User: The target is UPF0102 protein BF0706 from Bacteroides fragilis.

Target sequence: MAEHNLLGKAGEDAAVDYLERHDYVIRHRNWRKGHFELDIVAAKNGELIIVEVKTRSDTDFALPQDAVTPQKIRRTVIAADTYIKLFQIDEPVRFDIITVIGKTGNFRIEHIKEAFYPPLF

Starting minibinder: SWRERVKELLDEALEEAEREILSGEKSPVEAAREAKDRAVEFAFELEERGEGDENDPNFVVDAYYYSLDNARALAREMERRLANQ

Predicted structure:
């Protein structure tokens, strides 16, 4: 794993703060199994929410997220499936993207709910 | 090869799943999902033990989707057969 930069870590903290302020319960952060990882695992309203966090420095009216590649989606699905089995999750699962834009102390959050619909079996 | 080993285990698990479905022990989806899970767990074990090829970074990904596709095909086929009984 490459080293985390200070902006990325601060952005993840901001995403967690945002989720908690919106009544999400954080179950795990930076969960890993083998080479598969989940940025944030949260729960709300009887759903398990897998959140991918993207951090960007200052942008004026830029799109809130880059396209999530098919390869990243495929890997996230595997990580989520593994998590579900390990923790015996019975709730429906949703995949979100949070984009954190700006600098520490002045972040703007863009939250895309149901960003993709993976083929969970 | 490790890919062949996963395929062989999956084939055995799917054969067992088919028997469990026909005997009424499990639904098609339940049995097929369990077969997929066994193959995926084996792929993770092989990778963890260093039996994977460093030049094959997609081994577990490929094993996952191969197993998923074959398990879904079995479940769909068995649902059709049971519906025609």
């Amino acid at each position: 794993m490459a080293e985390h930069n200070l902006l990325g870590k601060a952005g993840e903290d901001a995403a967690v703060d945002y989720l908690e302020r919106h009544d999400y319960v954080i179950r795990h952060r930076n969960w890993r199994k083998g080479h598969f990882e989940l940025d944030i695992v949260a729960a709300k309203n009887g759903e398990l929410i897998i959140v991918e966090v993207k951090t960007r420095s200052d942008t004026d009216f830029a799109l809130p997220q880059d396209a999530v590649t098919p390869q990243k989606i495929r890997r996230t699905v595997i990580a989520a499936d593994t998590y579900i089995k390990l923790f015996q999750i019975d709730e429906p699962v949703r995949f979100d993207i949070i984009t954190v834009i700006g600098k520490t102390g002045n972040f703007r959050i863009e939250h895309i709910k149901e960003a993709f619909y993976p083929p969970l079996f | 090869s490790w890919r062949e080993r996963v395929k062989e285990l999956l084939d055995e698990a799917l054969e067992e799943a088919e028997r469990e479905i026909l005997s009424g022990e499990k639904s098609p989806v339940e049995a097929a999902r369990e077969a997929k899970d066994r193959a995926v767990e084996f792929a993770f074990e092989l990778e963890e033990r260093g039996e994977g090829d460093e030049n094959d970074p997609n081994f577990v990904v490929d094993a996952y989707y191969y197993s998923l596709d074959n398990a879904r095909a079995l479940a769909r086929e068995m649902e059709r057969r049971l519906a025609n009984q």

Expert: All structures and outcomes here are computed predictions, not measurements, and real binding may differ.

User: The first trial is D37→E, in binder helix 2. D37 forms a salt bridge with target K85 but lies near the like-charged D81. Is the variant a stronger binder than the start?

Expert: No, it is predicted to be weaker, so the start remains the incumbent. E37 only grazes target K85, and the bridge is gone. The extra methylene probably carries the charge out of position.

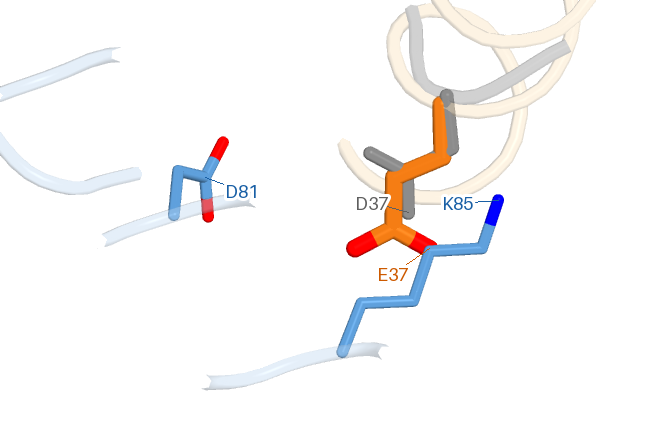
D37→E beside target D81 and K85, with the old side chain gray, the new one orange and target residues blue. In every panel, a dashed line is a polar contact in that particular model; only those that persist from model to model count as bonds in the text.

User: V61, in binder helix 3, rests against target F36 and I78. What verdict would you give V61→E?

Expert: Favourable; predicted binding goes up, and this becomes the incumbent. E61 keeps both contacts, hydrogen-bonds to target Q71 and forms salt bridges with R74 and R75. Its stem seems to preserve the packing while its carboxylate reaches a positive patch.

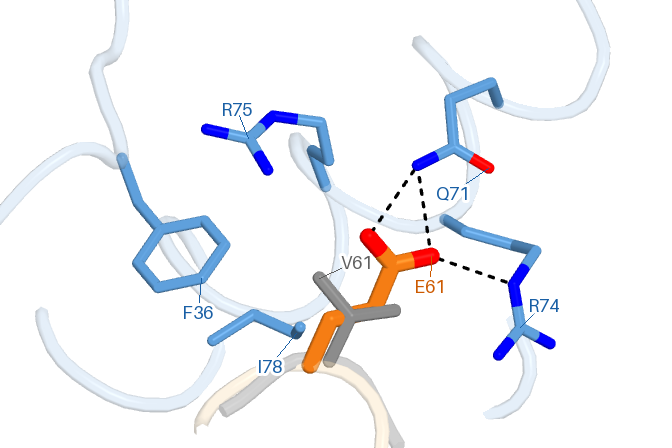
V61→E with target F36, Q71, R74, R75 and I78.

User: Binder Y65, in helix 3, lies against target R74 and I78 and hydrogen-bonds to the R74 backbone. What is the expected outcome of Y65→L?

Expert: Likely severely impaired relative to the incumbent. The binder can no longer be placed reliably, so new contacts are unknown. Leucine lacks both the ring and the hydroxyl, and either loss could matter.

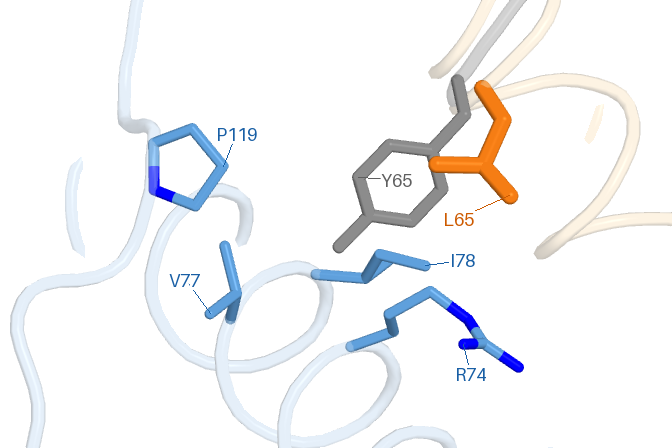
Y65→L with target R74, V77, I78 and P119.

User: A75, in binder helix 3, just brushes target F121. Does A75→E bind more strongly than the incumbent?

Expert: No, it is predicted to be equivalent and is not kept. E75 settles against target F121, and binder R72 gains a hydrogen bond to the target's L120 backbone. These added contacts bring no evident benefit.

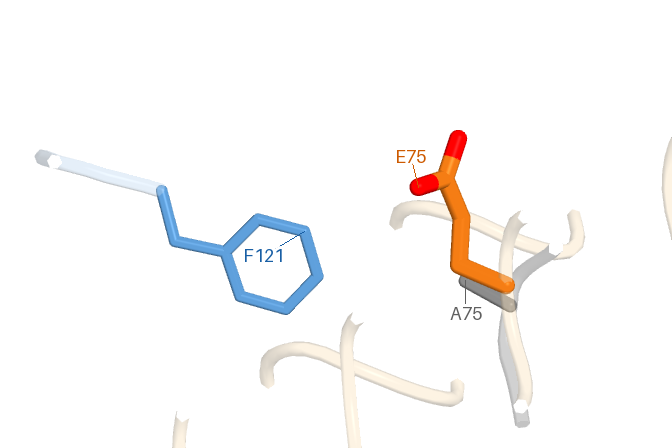
A75→E with target F121.

User: Binder K36, in helix 2, forms a salt bridge with target D81 and touches F121. How would you judge K36→R?

Expert: Unfavourable; modelled binding goes down. R36 keeps both interactions but sits near the positive target K85, and binder R33 loses its hydrogen bond to the target's F121 backbone. The bulkier charged group may fit this spot less well.

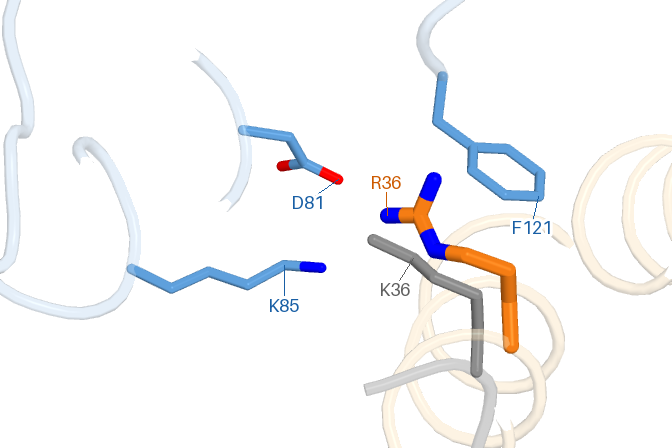
K36→R with target D81, K85 and F121.

User: The incumbent's E61 touches target F36 and I78 and has polar links to Q71, R74 and R75. What should I expect from E61→W?

Expert: Binding is likely to be greatly impaired. Tryptophan lies against target Q71, R74, R75 and I78, but the salt bridges, hydrogen bond and F36 contact disappear. Bulk apparently cannot substitute for complementary charge here.

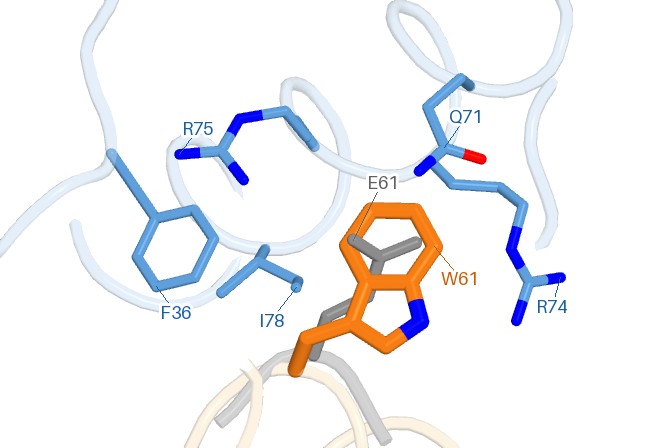
E61→W with target F36, Q71, R74, R75 and I78.

User: In the incumbent, E41 of helix 2 only skims target K85. Is E41→R a stronger binder?

Expert: No, the prediction is equivalent, so E41 stays. R41 finds no lasting partner. Binder K36 leaves target F121 and nears K85, while binder D37 loses its packing against K85. Tolerating a charge reversal suggests that position 41 contributes little.

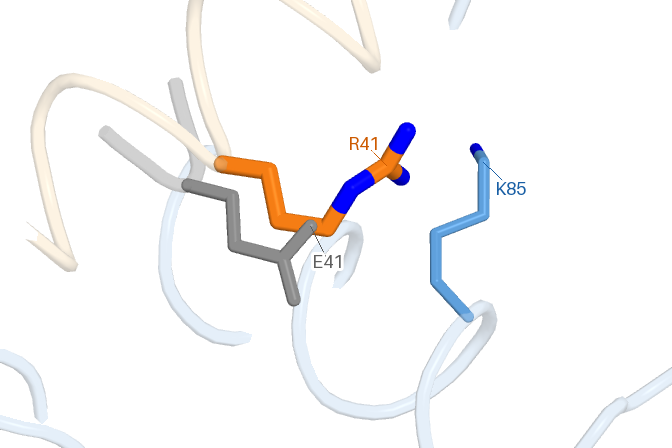
E41→R with target K85.

User: Binder Y64, in helix 3, presses on target I78 and D81 and hydrogen-bonds to the latter. What is your verdict on Y64→H?

Expert: Very unfavourable; computed binding falls sharply. Histidine still touches both residues but loses the hydrogen bond. Its shorter side chain probably cannot reach where the tyrosine hydroxyl does.

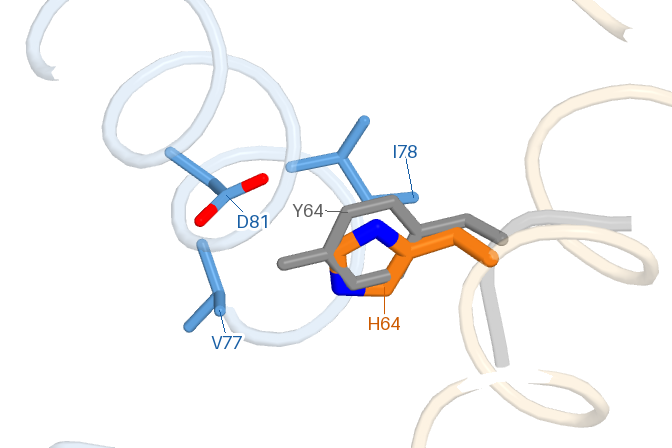
Y64→H with target V77, I78 and D81.

User: E47, in binder helix 2, makes glancing contact with target H35. How is E47→D expected to compare with the incumbent?

Expert: Likely comparable, and it is not carried forward. D47 meets target H35 just as lightly, so the acid's length seems unimportant at this edge of the interface.

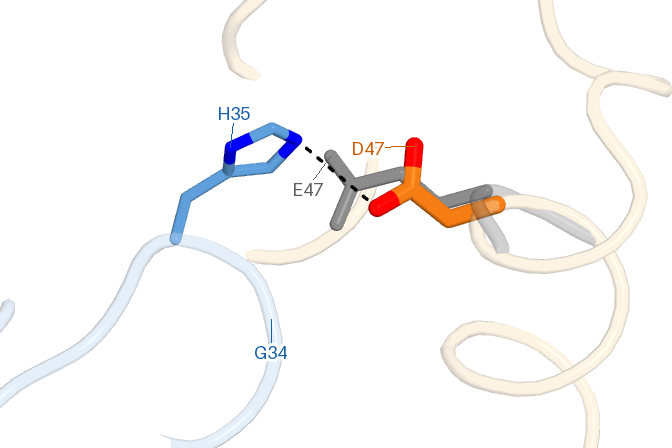
E47→D with target G34 and H35.

User: Binder L68, in helix 3, leans on target F121. Does L68→G strengthen binding?

Expert: No, predicted binding is weaker. Glycine hardly reaches target F121, and binder R33 loses its hydrogen bond there, although binder E61 gains packing against target R74. Removing the side chain probably leaves the aromatic ring less covered and may loosen the helix.

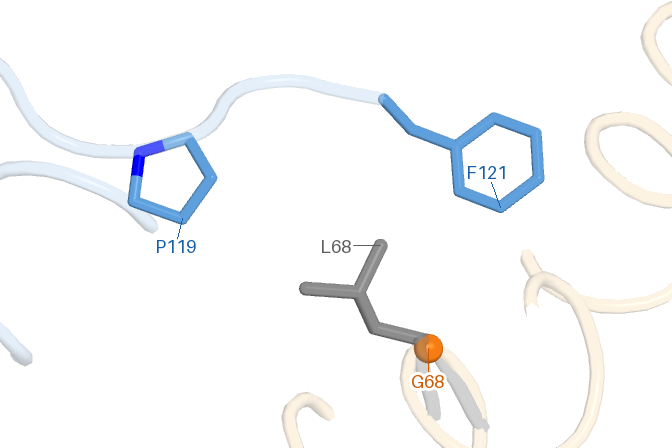
L68→G with target P119 and F121.

User: Back at binder E47, with its faint touch on target H35, how would you rate E47→M?

Expert: Unfavourable; expected binding drops. Methionine merely brushes target G34 and H35, so the contacts do not explain the decline. Since aspartate is tolerated, an acidic or polar residue may suit this position.

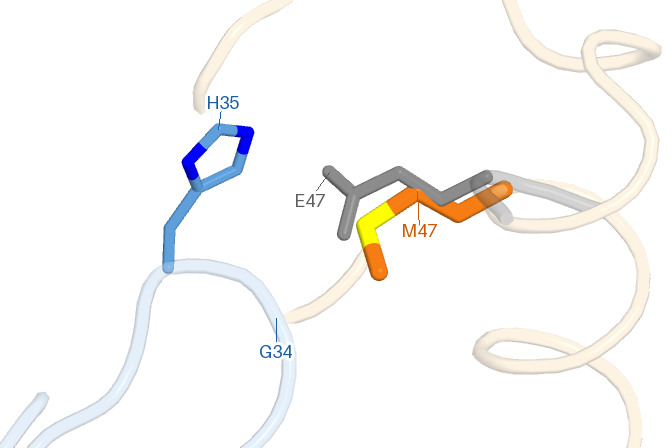
E47→M with target G34 and H35.

User: Binder R33, in helix 2, lies against target F121 and hydrogen-bonds to its backbone. What is the forecast for R33→Q?

Expert: Likely comparable to the incumbent, which keeps R33. Glutamine holds the packing without the hydrogen bond, and binder K36 moves near target K85. That bond appears dispensable, so its loss alone is a poor explanation for earlier setbacks.

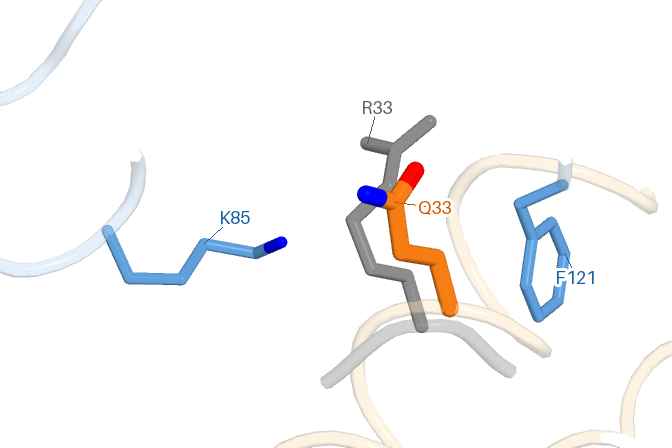
R33→Q with target K85 and F121.

User: Binder K36 pairs with target D81 and contacts F121. Is K36→I stronger than the incumbent?

Expert: No, it is predicted to be far weaker. I36 touches target F121 but cannot pair with D81. Binder R33 takes over that bridge, and both it and binder A71 lose contact with target F121. With arginine also falling short, the site seems to favour lysine's shape as well as its charge.

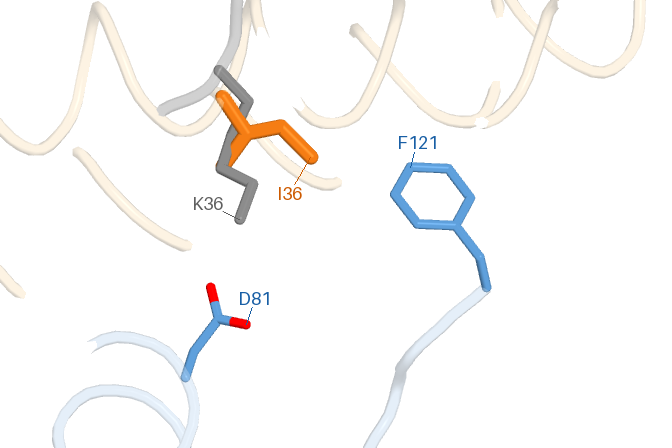
K36→I with target D81 and F121.

User: V60, in binder helix 3, sits against target F36. What verdict does V60→F get?

Expert: Strongly unfavourable; modelled binding goes far down. F60 still meets target F36, but binder E61 loses that contact and packs against target R74, while binder F44 loses target K33. The large ring probably crowds its neighbours out of place.

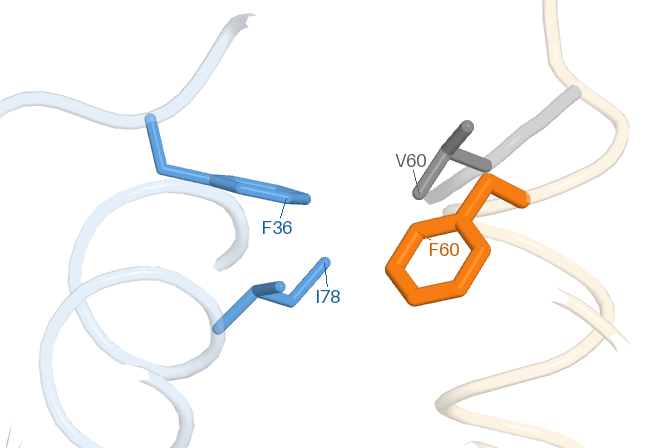
V60→F with target F36 and I78.

User: Binder L68 offers target F121 a nonpolar contact. What outcome do you expect for L68→K?

Expert: Likely improved, and it joins E61 in the new incumbent. K68 keeps the contact and hydrogen-bonds to the backbone of target P119, while binder R33 loses its bond to target F121. Unlike glycine, lysine plausibly covers the ring with its carbon chain, leaving its amine to reach a carbonyl.

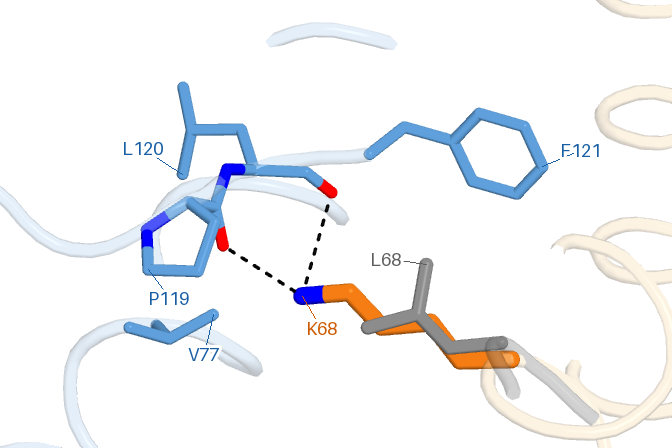
L68→K with target V77, P119, L120 and F121.

User: Binder F44, in helix 2, nestles against target K33 and F36. Does F44→D make a stronger binder?

Expert: No, it is predicted to be much weaker. No dependable bound arrangement emerges, so new contacts cannot be read. A small acid presumably cannot replace the broad nonpolar ring, even with target K33 nearby.

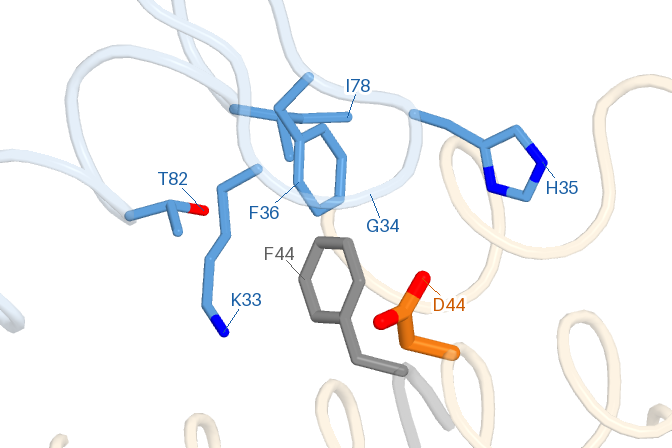
F44→D with target K33, G34, H35, F36, I78 and T82.

User: N58, in a binder loop, has no persistent contact with the target. How do you judge N58→D?

Expert: Neutral; predicted binding is flat, and the replacement is not kept. D58 also finds no stable partner, so its charge is probably too remote to matter.

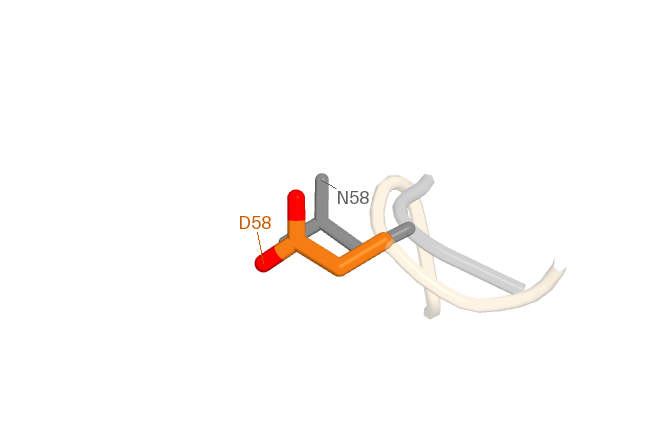
N58→D, with no target residue close enough to draw.

User: Which design is best overall?

Expert: The one carrying V61→E + L68→K. It is predicted to bind far better than the start, with a confidently modelled interface.

Final sequence: SWRERVKELLDEALEEAEREILSGEKSPVEAAREAKDRAVEFAFELEERGEGDENDPNFVEDAYYYSKDNARALAREMERRLANQ

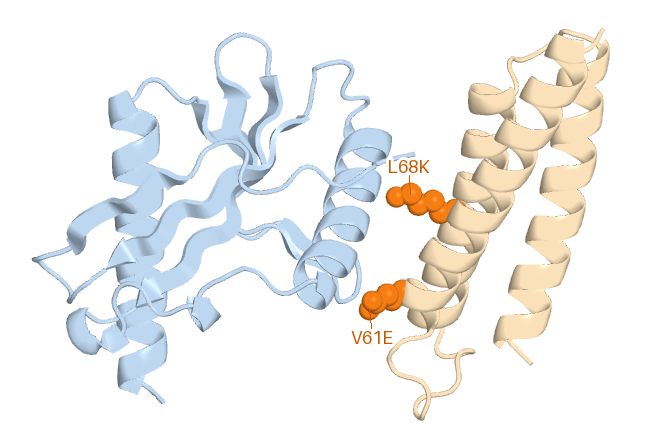
The final complex, with the target pale blue, the binder pale orange and the side chains of V61→E + L68→K as orange spheres.

User: What does this target want from a binder?

Expert: The predictions favour side chains that pack while placing a polar tip on a matching partner. Along the target helix, that means binder E61 for R74 and R75, binder Y65 for the R74 backbone and I78, and binder Y64 and K36 for D81. Binder position 37, facing target K85, does better with aspartate than glutamate.

Around target F36, they favour a compact V60 and an aromatic F44 on the binder. At the target's tail, binder K68 both covers F121 and reaches the P119 backbone.

They argue against shortening those tyrosines, putting large rings at binder positions 60 or 61, and using arginine or isoleucine at 36, aspartate at 44, methionine at 47 or glycine at 68. The replacements tried at binder positions 33, 41, 58 and 75 make little predicted difference.